The target is the HTH merR-type domain-containing protein from Amycolatopsis.

Target sequence: MDSLTPVREAADHFGLAISTLHYWERRGLITAFRRSGQRYYDDDQLYRIALIKHWRRIGGLGLARITELLAEQHRWRDVVTGRLAEIERERARLDTAHDYLVELLTCRRDGNLEDCPWFRDRVDLPAHAAAS

Starting minibinder sequence: SPRSMTPEQVLASFMRGFEEIEEDASEDPSITPEEALEDMIDIFEDAIDEVGGFTEEEKKELFEEFEKKIKERQ

Structure prediction before any mutation:
């Protein structure tokens, strides 16, 4: 006894572009019913749209990975673990950048940052250019 | 059937979803730039056909505006 929801109503509810839903259909992630040339979704497909949106926007998963999550194979734990590893690497990179920028703010010289002597011992220069 | 989208609504709806196609292509090495463009074109044509009621001249004008907007994103 599932109702059919027009594609425009579904898009408005989820805050998605209609073309996003068309693209997900072309990727095989969702299926629409056609009635008088218009697209409709039943309740099962609305739930799937909600899941895909959730995984995209909260989990940061790309559509190729979401396709794997929806497959019958038991690979979802590998997908999630892989995404976690990506996040941990990015957090480490951001922490390094953050700590570097905080240290730059400790430079006590007025003037151009390029002139801060802090860099002379920390940048990798050819020996002939490294002379003080 | 219910009143369909206007030409402007079709174009606007497509352009909001364009970023999804670009992001997918950037994350999936099996999708070439040519395939991503074909998907955008096909989805745009499907949307025009789904709405219906456009003359051949109106479709041509919509497609020209679509191409202009794609070029601005390149």
């Amino acid at each position: 006894m599932d109702s059919l929801t027009p594609v425009r109503e579904a898009a408005d509810h989820f805050g998605l572009a209609i073309s996003t839903l068309h693209y997900w259909e072309r990727r095989g992630l969702i299926t629409a019913f056609r009635r008088s040339g218009q697209r409709y979704y039943d309740d099962d497909q609305l739930y799937r749209i909600a899941l895909i949106k959730h995984w995209r926007r909260i989990g940061g998963l790309g559509l190729a990975r979401i396709t794997e999550l929806l497959a019958e194979q038991h690979r979802w734990r590998d997908v999630v673990t892989g995404r976690l590893a990506e996040i941990e690497r990015e957090r480490a990179r951001l922490d390094t950048a953050h700590d570097y920028l905080v240290e730059l703010l400790t430079c006590r010289r007025d003037g151009n940052l390029e002139d801060c002597p802090w860099f002379r011992d920390r940048v990798d220069l050819p020996a002939h250019a490294a002379a003080s | 059937s219910p009143r369909s989208m206007t030409p402007e609504q079709v174009l606007a709806s497509f352009m909001r979803g364009f970023e999804e196609i670009e992001e997918d292509a950037s994350e999936d090495p099996s999708i070439t730039p040519e395939e991503a463009l074909e998907d955008m074109i096909d989805i745009f044509e499907d949307a025009i056909d789904e709405v219906g009621g456009f003359t051949e001249e109106e479709k041509k004008e919509l497609f020209e505006e679509f191409e202009k907007k794609i070029k601005e994103r390149q």

Every structure and every effect on binding described here comes from computation, not experiment.

## Variant 1: F14L

The swap F14L, in the binder's first helix, is predicted to diminish binding. Like the original phenylalanine, leucine rests against target Ser19 and hydrogen bonds to it through the backbone. Elsewhere, though, binder Glu23 and Glu27 lose their salt bridges to target Arg56, and binder Asp39 comes away from target Tyr23. The smaller side chain may change how the helix sits. The starting design remains the current lead.

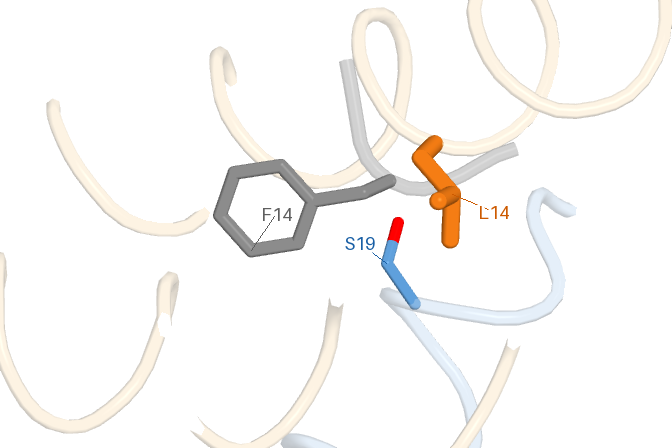
F14L beside target Ser19, with the old side chain in gray, the new one in orange and the target in blue. Here and below, any dashes link polar atoms that lie close in one sampled model; the discussion ignores those that don't recur across predictions.

## Variant 2: R16L/I21T

With R16L/I21T, both in the first helix, the binder is predicted to bind far more weakly. Binder Arg16 only grazes target Ala17, while Ile21 lies against the ring of target Tyr23. The variant cannot be placed reliably, so its contacts are unknown. A smaller, more polar threonine may cover that ring poorly, but neither swap is tested alone.

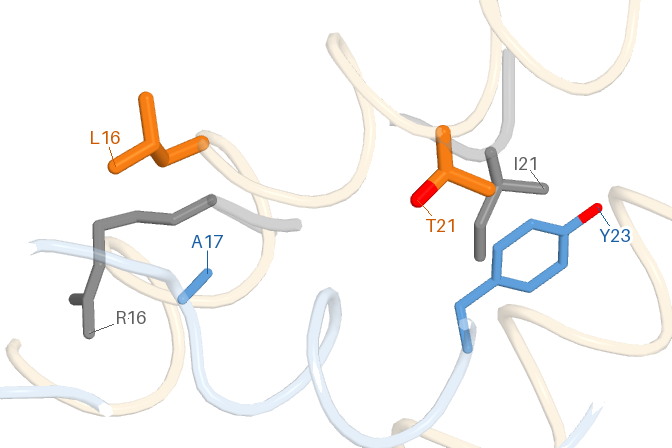
R16L and I21T with target Ala17 and Tyr23.

## Variant 3: S13N/D39F

S13N/D39F, one swap in each binder helix, is predicted to boost binding. Binder Ser13 offers just a backbone hydrogen bond to target Ser19. Asparagine keeps it, touches target Ala17 and hydrogen bonds to the backbone of target Ile18 and Ser19, where a helix begins.

Binder Phe39 gives up the aspartate's salt bridge to target Arg26 and lies against both that arginine and target Tyr23. An amide suits exposed backbone, and a ring suits flat side chains, so either swap could contribute. Both carry forward.

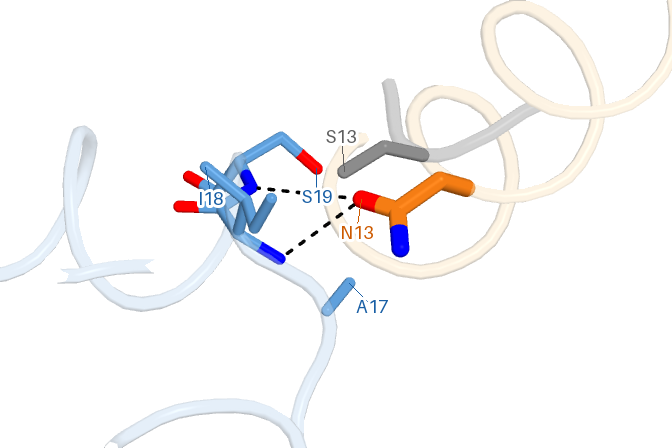
S13N with target Ala17, Ile18 and Ser19.

## Variant 4: N13F/D46Q

The pair N13F/D46Q is predicted to be deleterious. A phenylalanine side chain cannot replace binder Asn13's hydrogen bonds, and it merely brushes target Ala17. In the second helix, binder Gln46 touches target His22 but lacks the aspartate's salt bridges to target Arg34 and Arg39. Either loss of polar contacts could be responsible, and neither swap is kept.

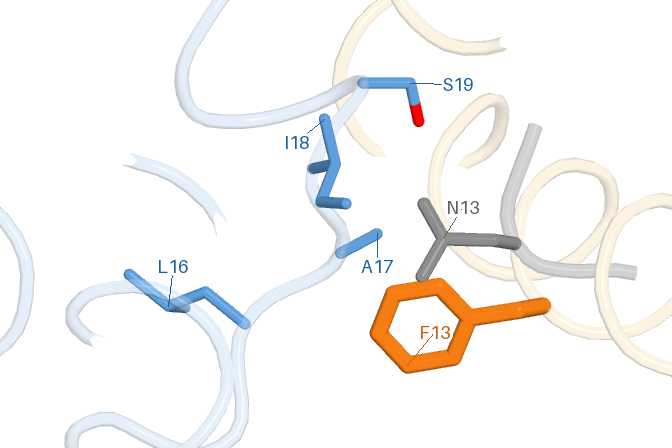
N13F with target Leu16, Ala17, Ile18 and Ser19.

## Variant 5: E23K

Reversing a first-helix charge with E23K is predicted to stabilize the complex. Binder Glu23 forms a salt bridge with target Arg56, whereas lysine lies against that arginine and brings two positive charges together. This would ordinarily be unfavorable, so the contacts do not explain the gain. Lys23 joins the current lead.

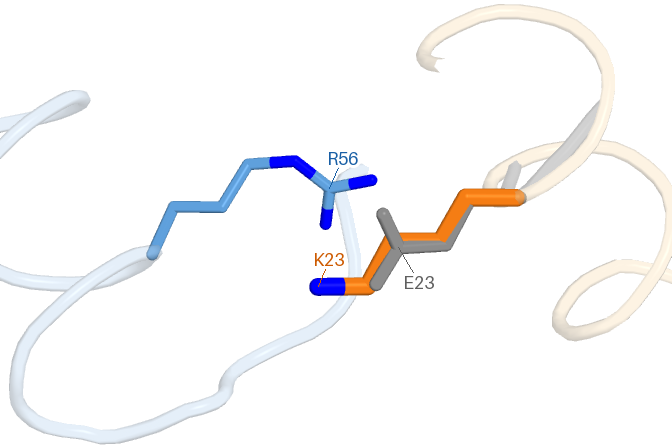
E23K beside target Arg56.

## Variant 6: I21F

The I21F variant is predicted to bind more weakly. Both side chains contact target Tyr23, but with phenylalanine in place, binder Asn13 loses its hydrogen bonds to target Ile18 and Ser19. The bulkier ring may shift the first helix, and new contacts from binder Phe14 and Ile31 apparently do not compensate. The current lead keeps Ile21.

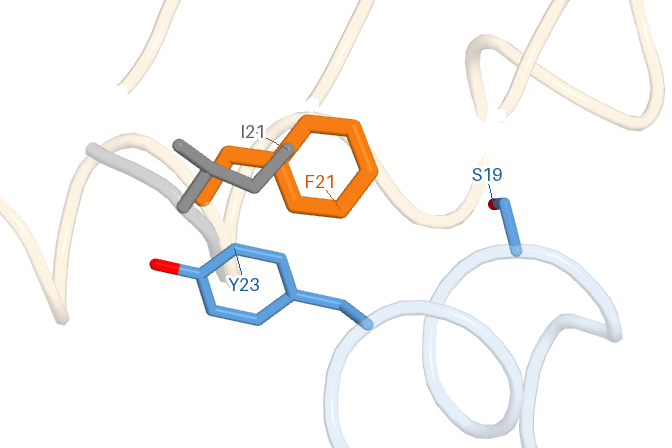
I21F with target Ser19 and Tyr23.

## Variant 7: E50Y

E50Y, in the second helix, is predicted to be neutral. Binder Glu50 hydrogen bonds with target Gln38 and Arg39 and forms a salt bridge with the latter. Tyrosine abandons these to rest on target Ile18. The nonpolar contact seems to roughly offset the polar ones, and the current lead is unchanged.

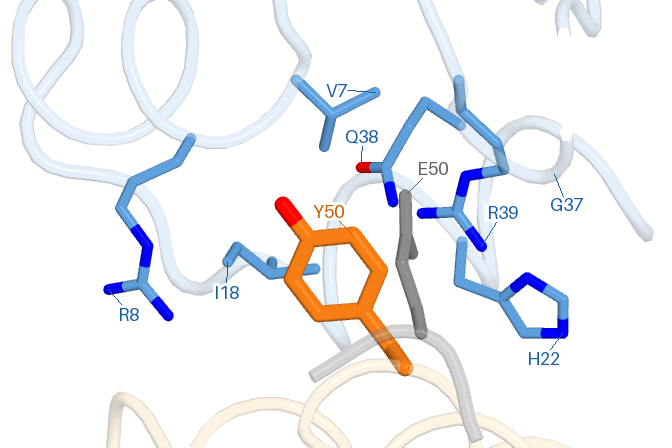
E50Y with nearby target residues, including Ile18, Gln38 and Arg39.

## Variant 8: R16E

The charge reversal R16E is predicted to be beneficial. Binder Arg16 touches target Ala17 and hydrogen bonds to the backbone of target Gly15, while glutamate retains only the Ala17 contact. With no new contact to explain the result, one possibility is that a negative charge suits the partially positive start of the nearby target helix. Glu16 carries forward.

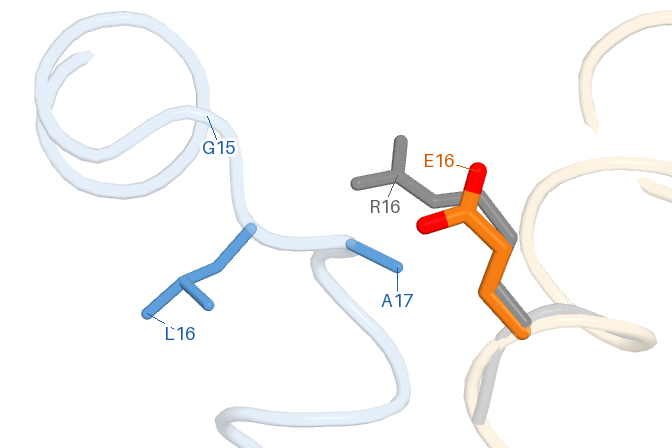
R16E with target Gly15, Leu16 and Ala17.

## Variant 9: E16Q/D24W

Together, E16Q/D24W are predicted to destabilize the complex severely. In the current lead, first-helix Asp24 hydrogen bonds to target Tyr23, touches target Leu63 and pairs with target Arg27. Tryptophan is uncharged and much larger, so it probably cannot fill that role. Glutamine also removes the charge at binder position 16, and with no dependable model of this complex, the two effects cannot be separated. Both swaps are dropped.

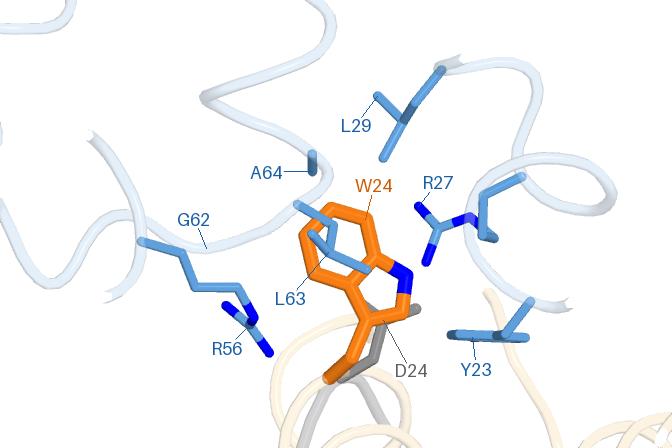
D24W laid onto the earlier design's pose, near target Tyr23, Arg27 and Leu63.

## Variant 10: M5R/E50A

M5R/E50A is predicted to diminish binding. Met5, in the binder's opening loop, lightly touches target Ile18, and its replacement puts a positive charge near target Arg8. Binder Ala50 loses the glutamate's bonds to target Gln38 and Arg39 and, unlike tyrosine, finds no lasting contact in return. Repulsion, lost contact or both may be at work. The current lead stands.

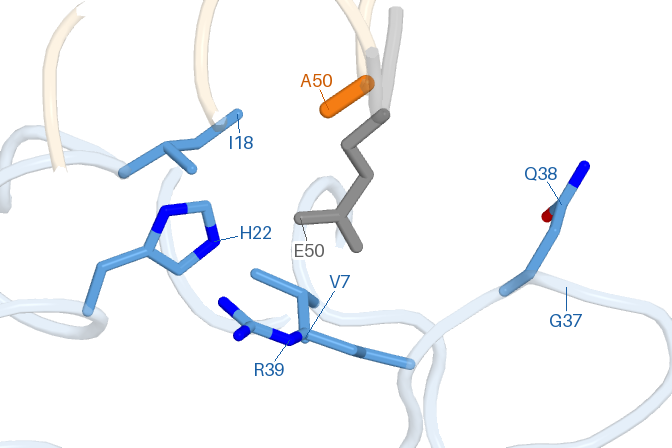
E50A with surrounding target residues, including His22, Gln38 and Arg39.

## Variant 11: G17Y/I31W

A binder carrying G17Y/I31W is predicted to bind much more weakly. First-helix Gly17 comes close enough to target Ser19 for a backbone hydrogen bond, while binder Ile31, in the loop between the helices, skims target Tyr23 and Arg27. The variant has no clear binding position. There may be no room for tyrosine where glycine sits, although the tryptophan could also be responsible. Neither is retained.

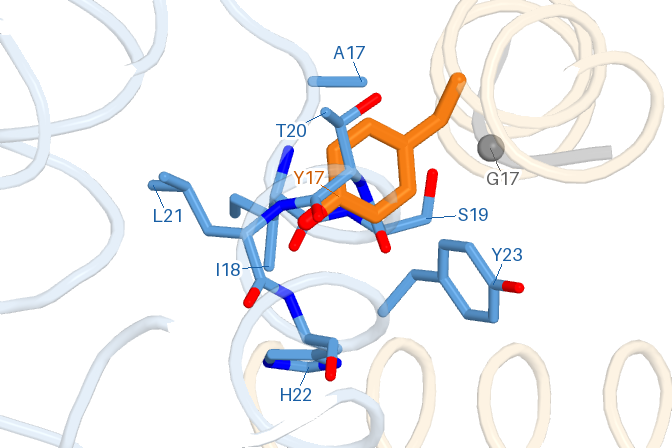
G17Y laid onto the earlier design's pose, with target residues Ala17 through Tyr23.

## Variant 12: A47S

A47S is predicted to leave binding about the same. Ala47, in the binder's second helix, is only just in contact with target His22, and serine adds a hydrogen bond to it. That bond may simply repay the cost of taking a hydroxyl out of water. Ala47 stays.

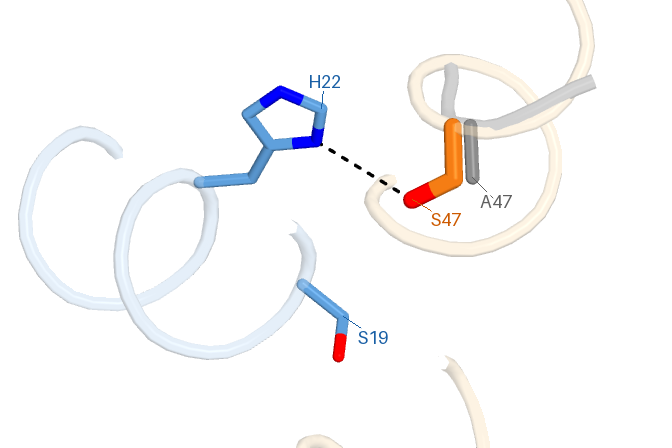
A47S with target Ser19 and His22.

## Variant 13: E20M/D49Y

The combination E20M/D49Y is predicted to be strongly deleterious. In the first helix, binder Glu20 nestles against target Thr20 and Tyr23, hydrogen bonds to target Trp24 and forms a salt bridge with target Arg56. Second-helix Asp49 has no consistent target partner. Losing the glutamate's carboxylate is therefore the likelier cause, though the swaps come together and yield no trustworthy structure. The current lead keeps both acids.

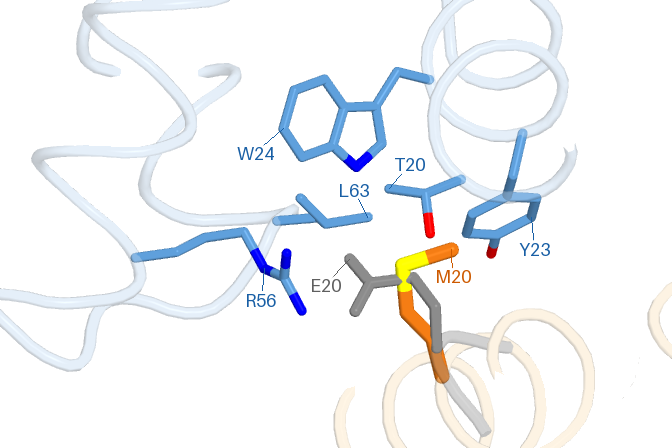
E20M with target Thr20, Tyr23, Trp24, Arg56 and Leu63.

## Variant 14: F14L/E50Y

F14L/E50Y is predicted to boost binding. Binder Leu14, like the phenylalanine it replaces, hardly touches target Ser19, and Tyr50 again trades the glutamate's polar bonds for contact with target Ile18. Elsewhere, binder Glu20 settles against target Trp24, and binder Asp42 and Asp46 gain contacts with target His22. Binder Ile43 leaves that histidine, while Asn13 and Gly17 lose their backbone hydrogen bonds to target Ser19.

Alone, on earlier leads, F14L is predicted to be deleterious and E50Y neutral. The benefit may therefore depend on their pairing or on the swaps adopted since. Both enter the current lead.

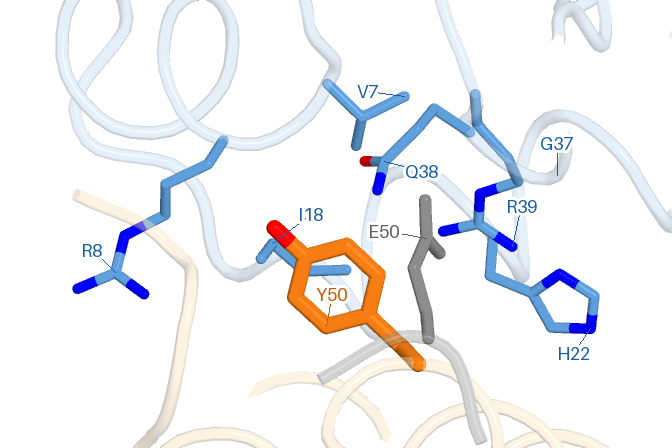
E50Y among target residues including Ile18, His22 and Arg39.

## Variant 15: N13D

N13D is predicted to have little effect on binding. Binder Asn13 already touches target Ile18 and hydrogen bonds to target Ser19. Aspartate adds contact with target Ala17 and a bond to the backbone of target Ile18, and binder Gly17 regains its bond to target Ser19. Both short polar side chains seem to suit this spot, and the extra contacts bring no predicted advantage. Asn13 remains.

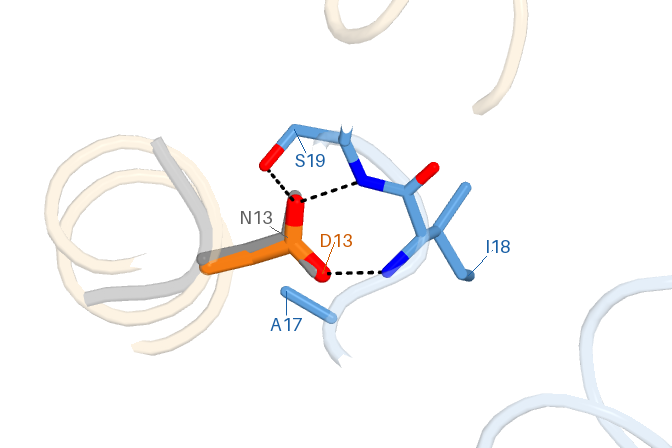
N13D with target Ala17, Ile18 and Ser19.

## Variant 16: I31W/D42Y

I31W/D42Y is predicted to diminish binding sharply. Binder Ile31 sits at the fringe of the interface, whereas second-helix Asp42 hydrogen bonds to target His22 and lies against target Arg26. No reliable arrangement emerges for the variant. Tyrosine may crowd those target residues, but I31W also appears in variant 11 and could contribute to both predicted losses. Neither swap is adopted.

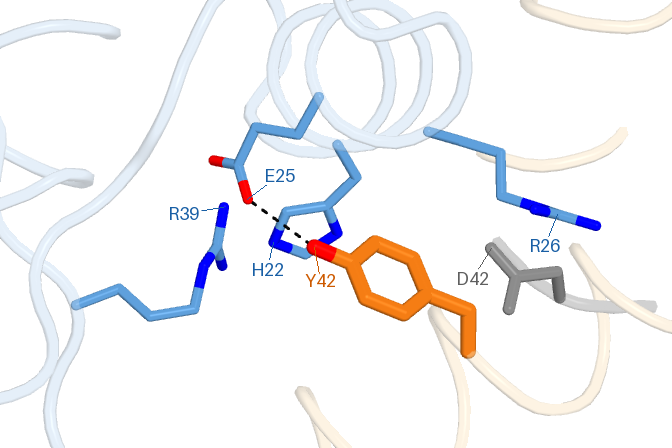
D42Y with target His22, Glu25, Arg26 and Arg39.

## The final design

The best design overall is variant 14, which carries S13N/F14L/R16E/E23K/D39F/E50Y. It is predicted to bind far more tightly than the start, and its interface is modelled with confidence.

Final sequence: SPRSMTPEQVLANLMEGFEEIEKDASEDPSITPEEALEFMIDIFEDAIDYVGGFTEEEKKELFEEFEKKIKERQ

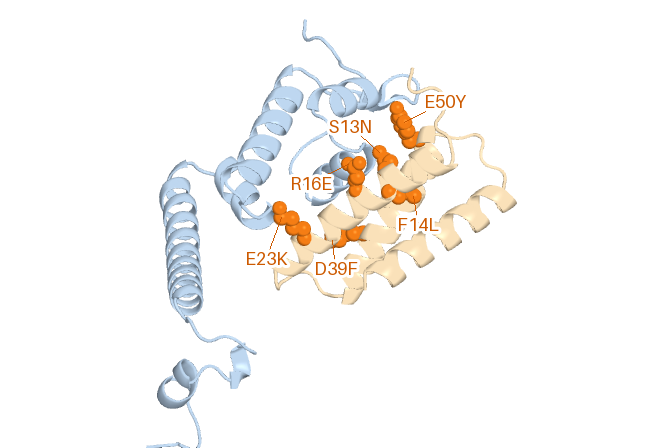
The whole final complex, with the target in pale blue, the binder in pale orange and side chains that differ from the start as orange spheres.

## What this target wants

The predictions favor a binder that covers target Tyr23 with nonpolar side chains and meets the surrounding arginines with well-placed acids. Binder Ile21 and Phe39 supply the cover, with isoleucine preferred over phenylalanine at position 21. Binder Glu20 and Glu27 pair with target Arg56, binder Asp24 and Asp28 with target Arg27, and binder Asp46 with target Arg39, while binder Asp42 engages target His22. Charge preferences depend on position: glutamate is favored over arginine at binder position 16, but lysine over glutamate at 23.

Near target Ile18 and Ser19, the predictions favor a short hydrogen-bonding side chain, asparagine or aspartate, at binder position 13. Binder Leu14 and Tyr50 are best taken as a pair.

The main things to avoid are removing the acids at binder positions 20, 24 and 42, placing large aromatics at 17, 24, 31 or 42, and making position 21 small and polar. Each appears in a variant predicted to bind far more weakly, though always alongside another swap, so the cost of any one alone is an inference.